Client: The target is an HTH hxlR-type domain-containing protein.

Target sequence: MVTKQLLNGLPEDADLRRADSLAREIFSDVANKWALLIIEALGERTLRFSEVRGEVEGISHKMLTQNLRMLERNGLVDRTVHPTVPPKVEYTLTEPGRALRATVDAICDWTQRHLGHIEGARERFDA

Starting minibinder: SSIKDEVKEVREEFEEAIEYFKKNGDKENLKMAEDLYALFERLVKDVKNALKKSKNEKEREIVMAILQLFMILIRDLFEFILSSHKSN

Structure prediction before any mutation:
């Protein structure tokens, strides 16, 4: 609904259209519980694969691998290979990844603060 | 640029709604709108910081996409507040 309102009535602008299209792709990719849980687990930290898996209850090795690859492809996670002996592979949120985490956290906070009012309004609408 | 203009537009809409709720004594929607406005201003600040820290144009483009996602969500929540007032 809001996306259609933003597009309708606005002059075409390549920067606005590219940002809107990219936002939809990123949101579609990260709109799953594993991606969001991985983003929260990383937070401001730099973690190895096993550490991320330990933080995300119930995730399989395969699901973590797939989601970390997707997050890296979307520019939300950096994968760094340190040339130590043995080599060390670590994951951290990029600046865009941190921005996404902040947005999700803020929306959740606002919803929790006003949960009673939101539930009441939804019940009146559905009644 | 054009996203900066959208941020300015959202600020104006929030300020207008908050003044309306104050004048009409709508305390519940006023609180919701004030909290959402504070959230909006904080996230705009965080996005500006992320743009400064971005390594390259690819990262800046992604941060701009996050801002656009944020703007879509904030406007949707704002419309929810307005529809709640209309229903009262």
């Amino acid at each position: 609904m809001v996306t259609k309102q933003l597009l309708n009535g606005l002059p075409e602008d390549a920067d606005l259209r590219r940002a809107d299209s990219l936002a939809r792709e990123i949101f579609s990719d990260v709109a799953n519980k594993w991606a969001l849980l991985i983003i929260e687990a990383l937070g401001e930290r730099t973690l190895r694969f096993s550490e991320v898996r330990g933080e995300v209850e119930g995730i399989s090795h395969k699901m973590l691998t797939q989601n970390l690859r997707m997050l890296e492809r979307n520019g939300l996670v950096d994968r760094t290979v340190h040339p130590t002996v043995p080599p060390k592979v670590e994951y951290t949120l990029t600046e865009p990844g941190r921005a996404l985490r902040a947005t999700v956290d803020a929306i959740c906070d606002w919803t929790q603060r006003h949960l009673g009012h939101i539930e009441g309004a939804r019940e009146r609408f559905d009644a | 640029s054009s996203i900066k203009d959208e941020v300015k537009e959202v600020r104006e809409e929030f300020e207008e709604a908050i003044e309306y709720f104050k004048k009409n004594g709508d305390k519940e929607n006023l609180k919701m709108a004030e909290d959402l406005y504070a959230l909006f201003e904080r996230l705009v600040k965080d996005v500006k910081n992320a743009l400064k820290k971005s390594k390259n144009e690819k990262e800046r483009e992604i941060v701009m996409a996050i801002l656009q996602l944020f703007m879509i969500l904030i406007r949707d929540l704002f419309e929810f507040i307005l529809s709640s007032h209309k229903s009262n």

Consultant: All structures and binding effects here are predicted rather than measured.

Client: Would Leu36Tyr, Met64Phe and Leu77Phe in the binder leave binding unaffected?

Consultant: No, predicted binding drops sharply, with no reliable pose. Binder Leu36 and Leu77 both rest against target Trp110, while Met64 grazes target Ala19. Aromatic rings may crowd these sites, but no single mutation can be blamed.

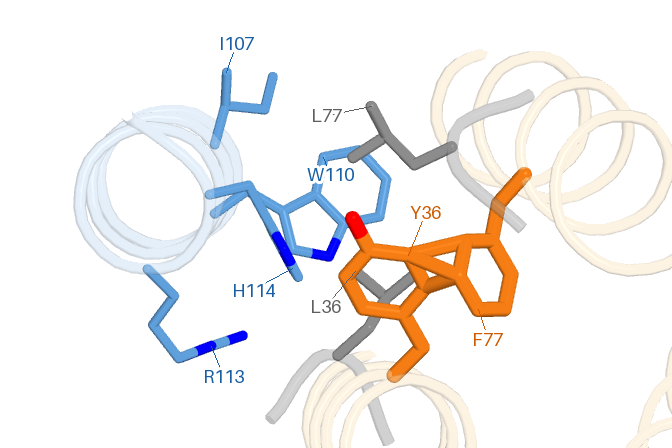
Leu36Tyr and Leu77Phe near target Ile107 and Trp110, with old side chains gray, new ones orange and target residues blue. The close-ups each come from a single predicted structure, whose polar contacts are dashed; the text counts only contacts that most of the models share.

Client: Are Lys53Arg, Glu61Met and Phe70Leu bad news?

Consultant: No, predicted binding improves, making this the incumbent. Binder Arg53 adds a salt bridge to target Glu95. Met61 gives up glutamate's salt bridge to target Arg18 but packs against Arg18 and Ala19, and Leu70 keeps the contact with target Thr103. The credit belongs to the set.

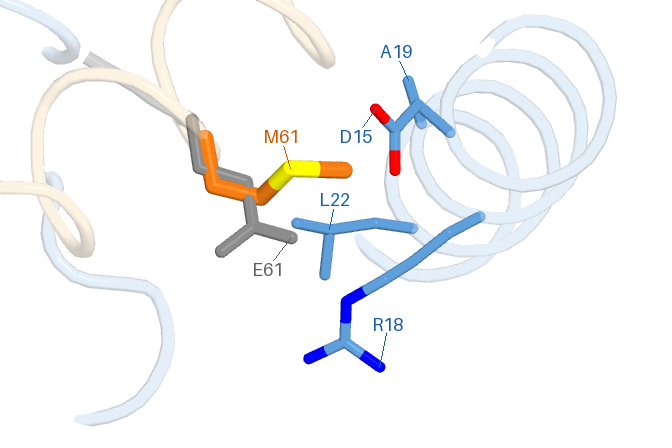
Glu61Met beside target Arg18 and Ala19.

Client: Do Ile3Val, Leu43Met and Ala50Val make it bind better?

Consultant: No, it is predicted to bind far worse, without a dependable pose. In the incumbent, Ile3 meets target Leu16, Leu43 lies against target Ala102, Thr103 and Ala106, and Ala50 skims target Glu95. All stay hydrophobic, so shape may be the problem.

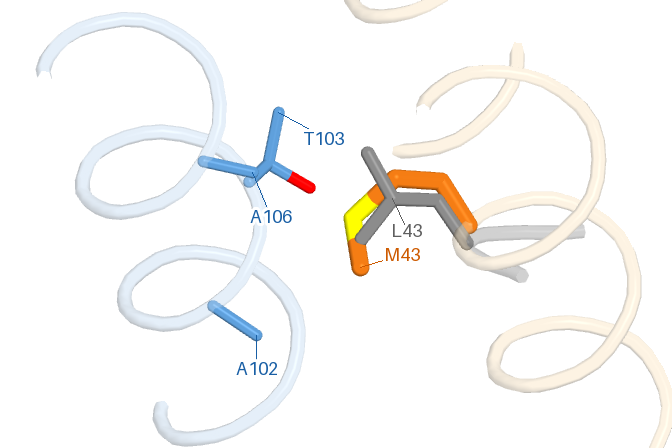
Leu43Met beside target Ala102, Thr103 and Ala106.

Client: How does binding shift with Glu28Asp, Arg53Ile and Leu77Ile?

Consultant: Steeply downward in the prediction, leaving the pose uncertain. Isoleucine cannot keep binder Arg53's salt bridge, aspartate may fall short of Glu28's hydrogen bond to target His117, and Ile77 branches differently against target Ile107 and Trp110. Any could contribute.

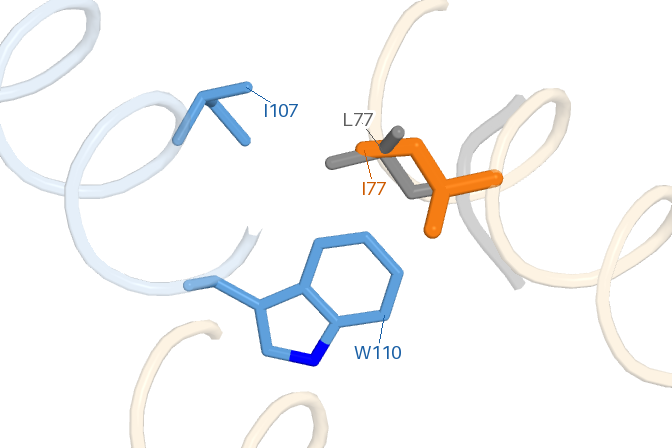
Leu77Ile beside target Ile107 and Trp110.

Client: Does binding rise after Ala65Ile?

Consultant: No, computed binding falls a long way. This helix 3 position still touches target Leu22 and Ala23, but binder Gln68 loses target Leu16. The extra bulk probably hinders close seating of the helix.

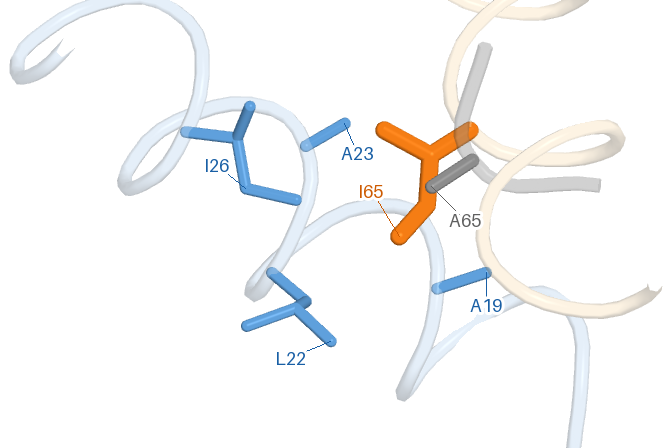
Ala65Ile beside target Leu22 and Ala23.

Client: Would Ala65Leu leave binding unaffected?

Consultant: No, a large drop is predicted. Leu65 trades target Leu22 for Ala19. Binder Leu69 and Leu73 gain contacts, but Gln68 and Leu70 lose target Leu16 and Thr103, respectively. Both replacements suggest that this site needs a small side chain.

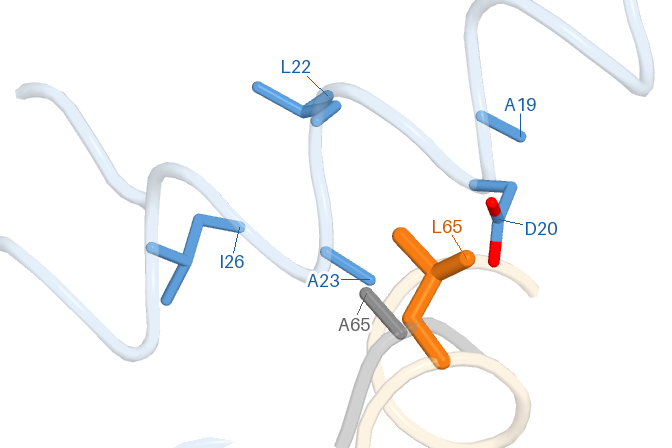
Ala65Leu among target Ala19, Leu22 and Ala23.

Client: Are Glu6Gln and Leu36Glu bad news?

Consultant: Yes, predicted binding is much weaker, and no convincing pose emerges. Binder Glu6 lay against target Leu16, and Leu36 against target Trp110. Burying a carboxylate beside that ring would plausibly be costly.

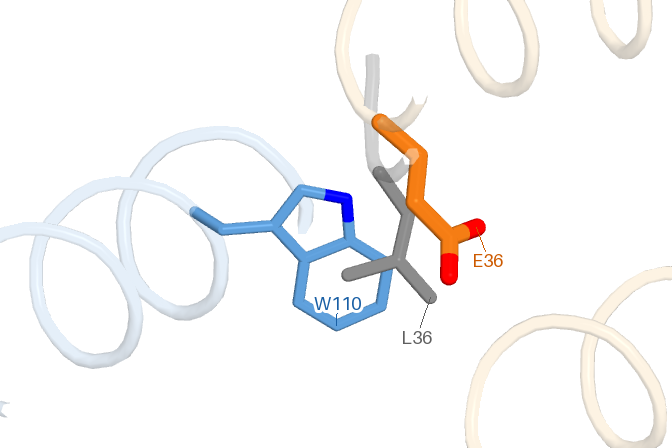
Leu36Glu beside target Trp110.

Client: Does Glu6Gln alone make it bind better?

Consultant: No, modelled binding stays about the same, so the incumbent stands. Gln6 only brushes target Leu16, and binder Asp35 and Gln68 lose some packing. That tolerance points to Leu36Glu as the likely cause of the previous drop.

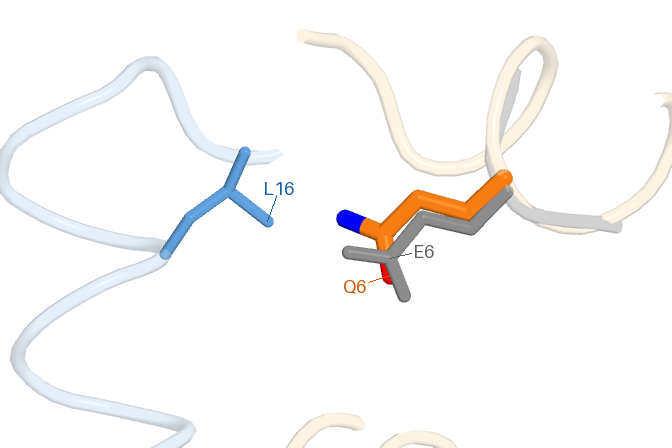
Glu6Gln beside target Leu16.

Client: How does binding shift with Leu69Ile?

Consultant: Upward in the prediction, and this becomes the incumbent. Binder Leu69 packed against target Phe27, whereas isoleucine also reaches Ala23 and Ile26. Branching nearer the backbone seems to fit this hydrophobic patch better without adding volume.

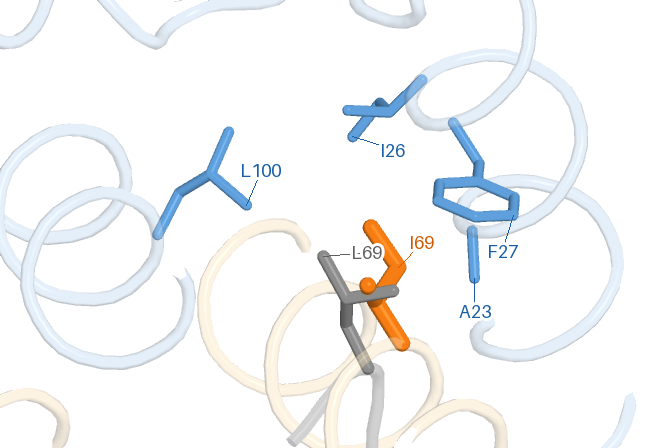
Leu69Ile among target Ala23, Ile26 and Phe27.

Client: Does binding rise after Ile66Val?

Consultant: No, predicted binding stays roughly flat. Valine keeps the contacts with target Pro96, Ala99 and Leu100, so the extra carbon seems dispensable. The incumbent retains Ile66.

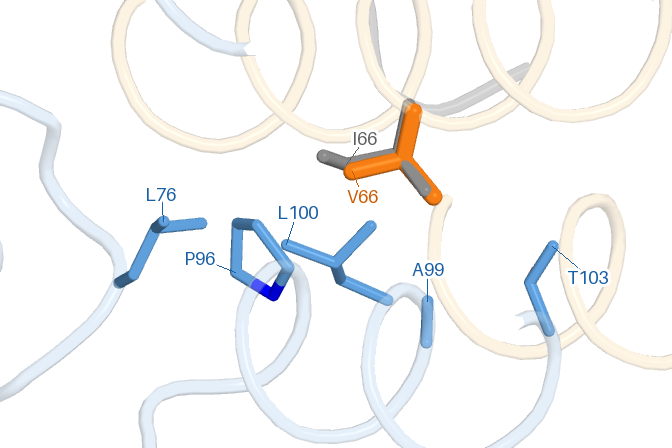
Ile66Val among target Pro96, Ala99 and Leu100.

Client: Would Lys31Arg and Leu73Ala leave binding unaffected?

Consultant: No, binding is expected to drop. Binder Arg31 makes fuller contact with target His114, but Ala73 loses target Phe27 and scarcely reaches Ile107. The resulting hydrophobic gap is the likelier cause, though neither mutation is isolated.

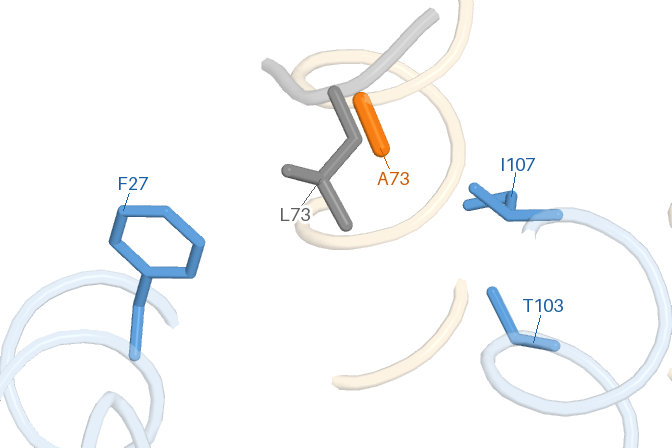
Leu73Ala near target Phe27 and Ile107.

Client: Are Asp35Tyr, Glu41Ile and Val44Asp bad news?

Consultant: Yes, predicted binding falls heavily, with no trustworthy pose. Binder Asp35 forms a salt bridge with target Arg113 and a hydrogen bond with His114, and tyrosine removes its charge. Glu41 and Val44 have no steady target contact in the incumbent, though changing them could disturb the binder's fold.

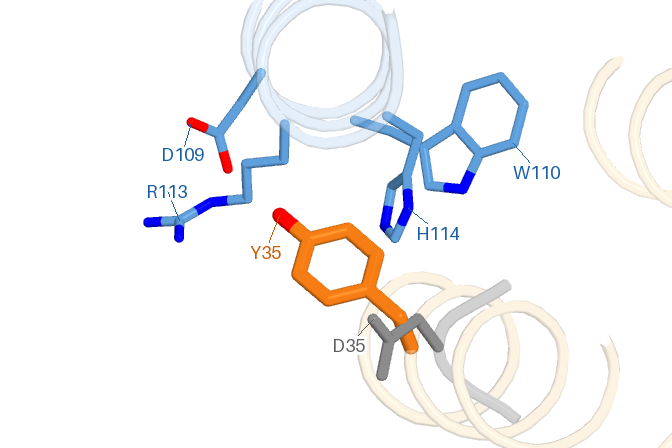
Asp35Tyr near target Arg113 and His114.

Client: Do Tyr37Phe, Asp46Ser and Ile66Arg make it bind better?

Consultant: No, far worse by prediction, and the pose is unresolved. Binder Tyr37 and Asp46 have little or no target contact. Suspicion falls on Arg66, which brings a long, charged side chain to the nonpolar site around target Leu100.

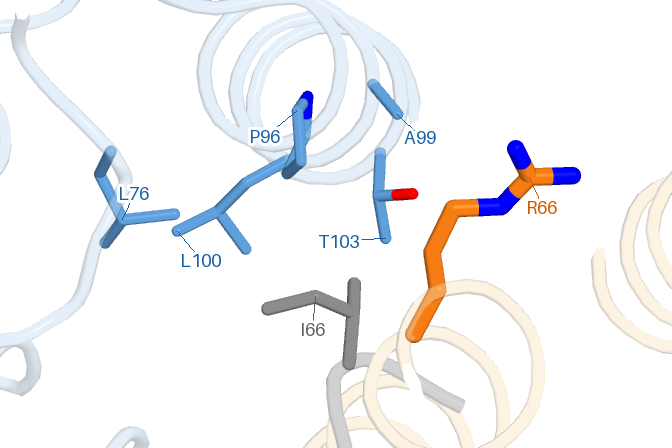
Ile66Arg among target Pro96, Ala99 and Leu100.

Client: How does binding shift with Ala50Asp and Leu73Ile?

Consultant: Sharply downward in the model, with no settled pose. Binder Asp50 could repel target Glu95, while Ile73 may fit target Phe27 and Ile107 less well than leucine. The effects cannot be separated.

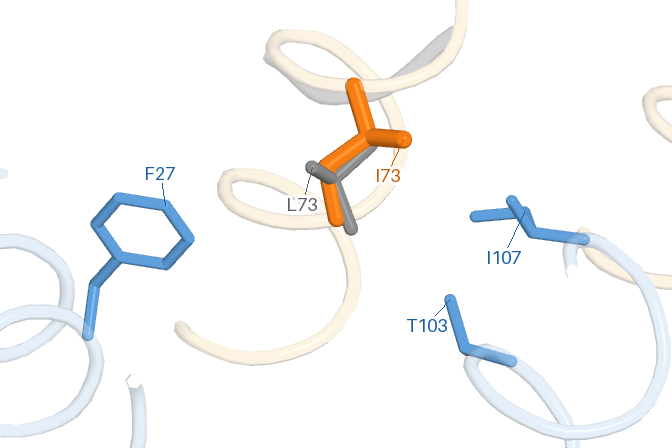
Leu73Ile near target Phe27 and Ile107.

Client: Does binding rise after Leu39Gln, Glu41Leu and Leu70Phe?

Consultant: No, predicted binding falls steeply, without a credible pose. Gln39 puts a polar amide where leucine met target Ala106 and Trp110, Phe70 restores bulk by target Thr103, and Leu41 replaces a residue lacking steady target contact. The culprit is unclear.

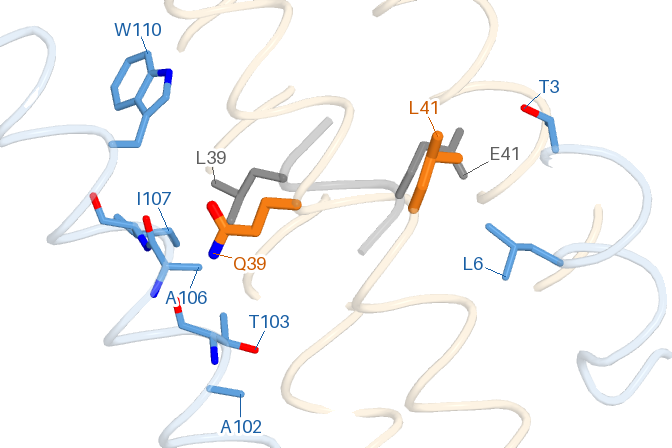
Leu39Gln and Glu41Leu overlaid on the incumbent's pose, with target Thr3, Leu6, Ala106 and Trp110.

Client: Would Ile81Gln leave binding unaffected?

Consultant: No, computed binding drops greatly. Ile81, late in helix 3, packs against target Trp110, whereas glutamine holds no lasting target contact. Hydrophobic cover on this ring appears important.

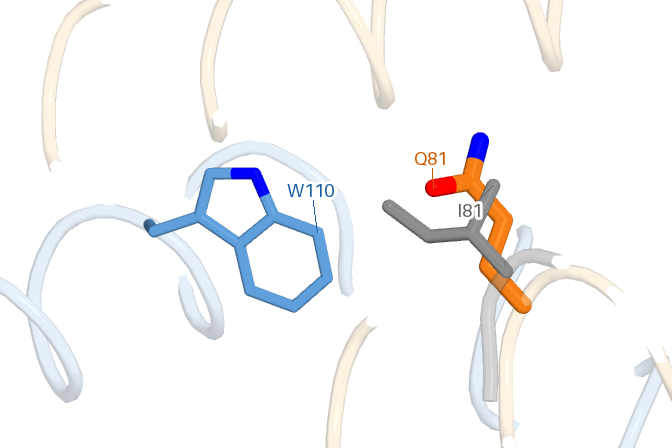
Ile81Gln beside target Trp110.

Client: Are Lys8Leu and Leu39Ala bad news?

Consultant: No, predicted binding improves, giving a new incumbent. Ala39 loses target Trp110 and only grazes Ala106, but Leu8 reaches target Leu7, where lysine had no steady contact. Binder Lys4 and Val7 also gain target Leu10 and Leu6, respectively, and Arg11 hydrogen-bonds to target Thr3. Helix 1's hold on the target's N-terminal segment may explain the gain, though neither mutation is tested alone.

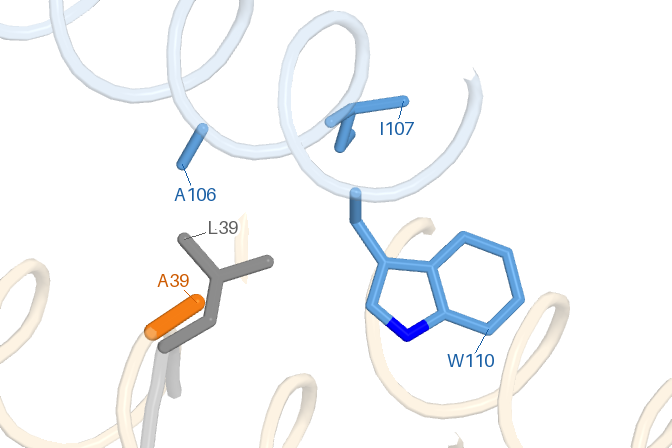
Leu39Ala near target Ala106 and Trp110.

Client: Do Leu43Asn and Asn88Asp make it bind better?

Consultant: No, predicted binding stays about level, and neither is kept. Binder Asn43 exchanges leucine's packing for hydrogen bonds to target Thr103, including its backbone, which may compensate. Asp88 loses only a faint contact with target Arg124.

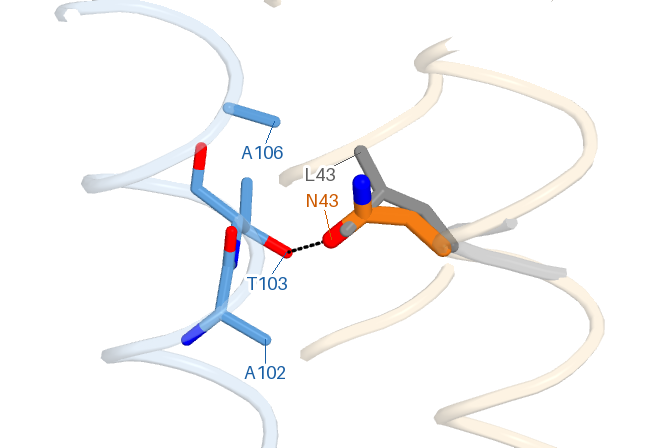
Leu43Asn beside target Ala102, Thr103 and Ala106.

Client: Which design is best overall?

Consultant: The incumbent carrying Lys8Leu, Leu39Ala, Lys53Arg, Glu61Met, Leu69Ile and Phe70Leu. It is predicted to bind far better than the start, with a confidently modelled interface.

Final sequence: SSIKDEVLEVREEFEEAIEYFKKNGDKENLKMAEDLYAAFERLVKDVKNALKRSKNEKERMIVMAILQILMILIRDLFEFILSSHKSN

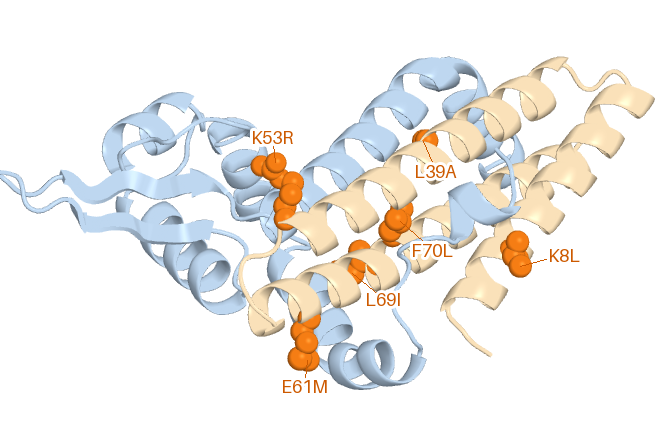
The final complex, with the target pale blue, the binder pale orange and side chains that differ from the start as orange spheres.

Client: What does this target want from a binder?

Consultant: The predictions favor closely fitted hydrophobic side chains. Binder Leu36, Leu77 and Ile81 cover target Trp110, Ile69 and Leu73 meet target Phe27, and isoleucine or valine suits position 66. Position 65 should stay small. The single mutations at 65, 66, 69 and 81 give the clearest evidence.

With less certainty, they favor Leu8 together with Ala39, Met61 and Leu70, and polar partners at the edges: binder Arg53 for target Glu95, Asp35 for target Arg113 and His114, and Glu28 for target His117. Avoid bulk at binder position 65 and glutamine at 81, and be wary of charge at 36 or 66 and of shrinking Leu73.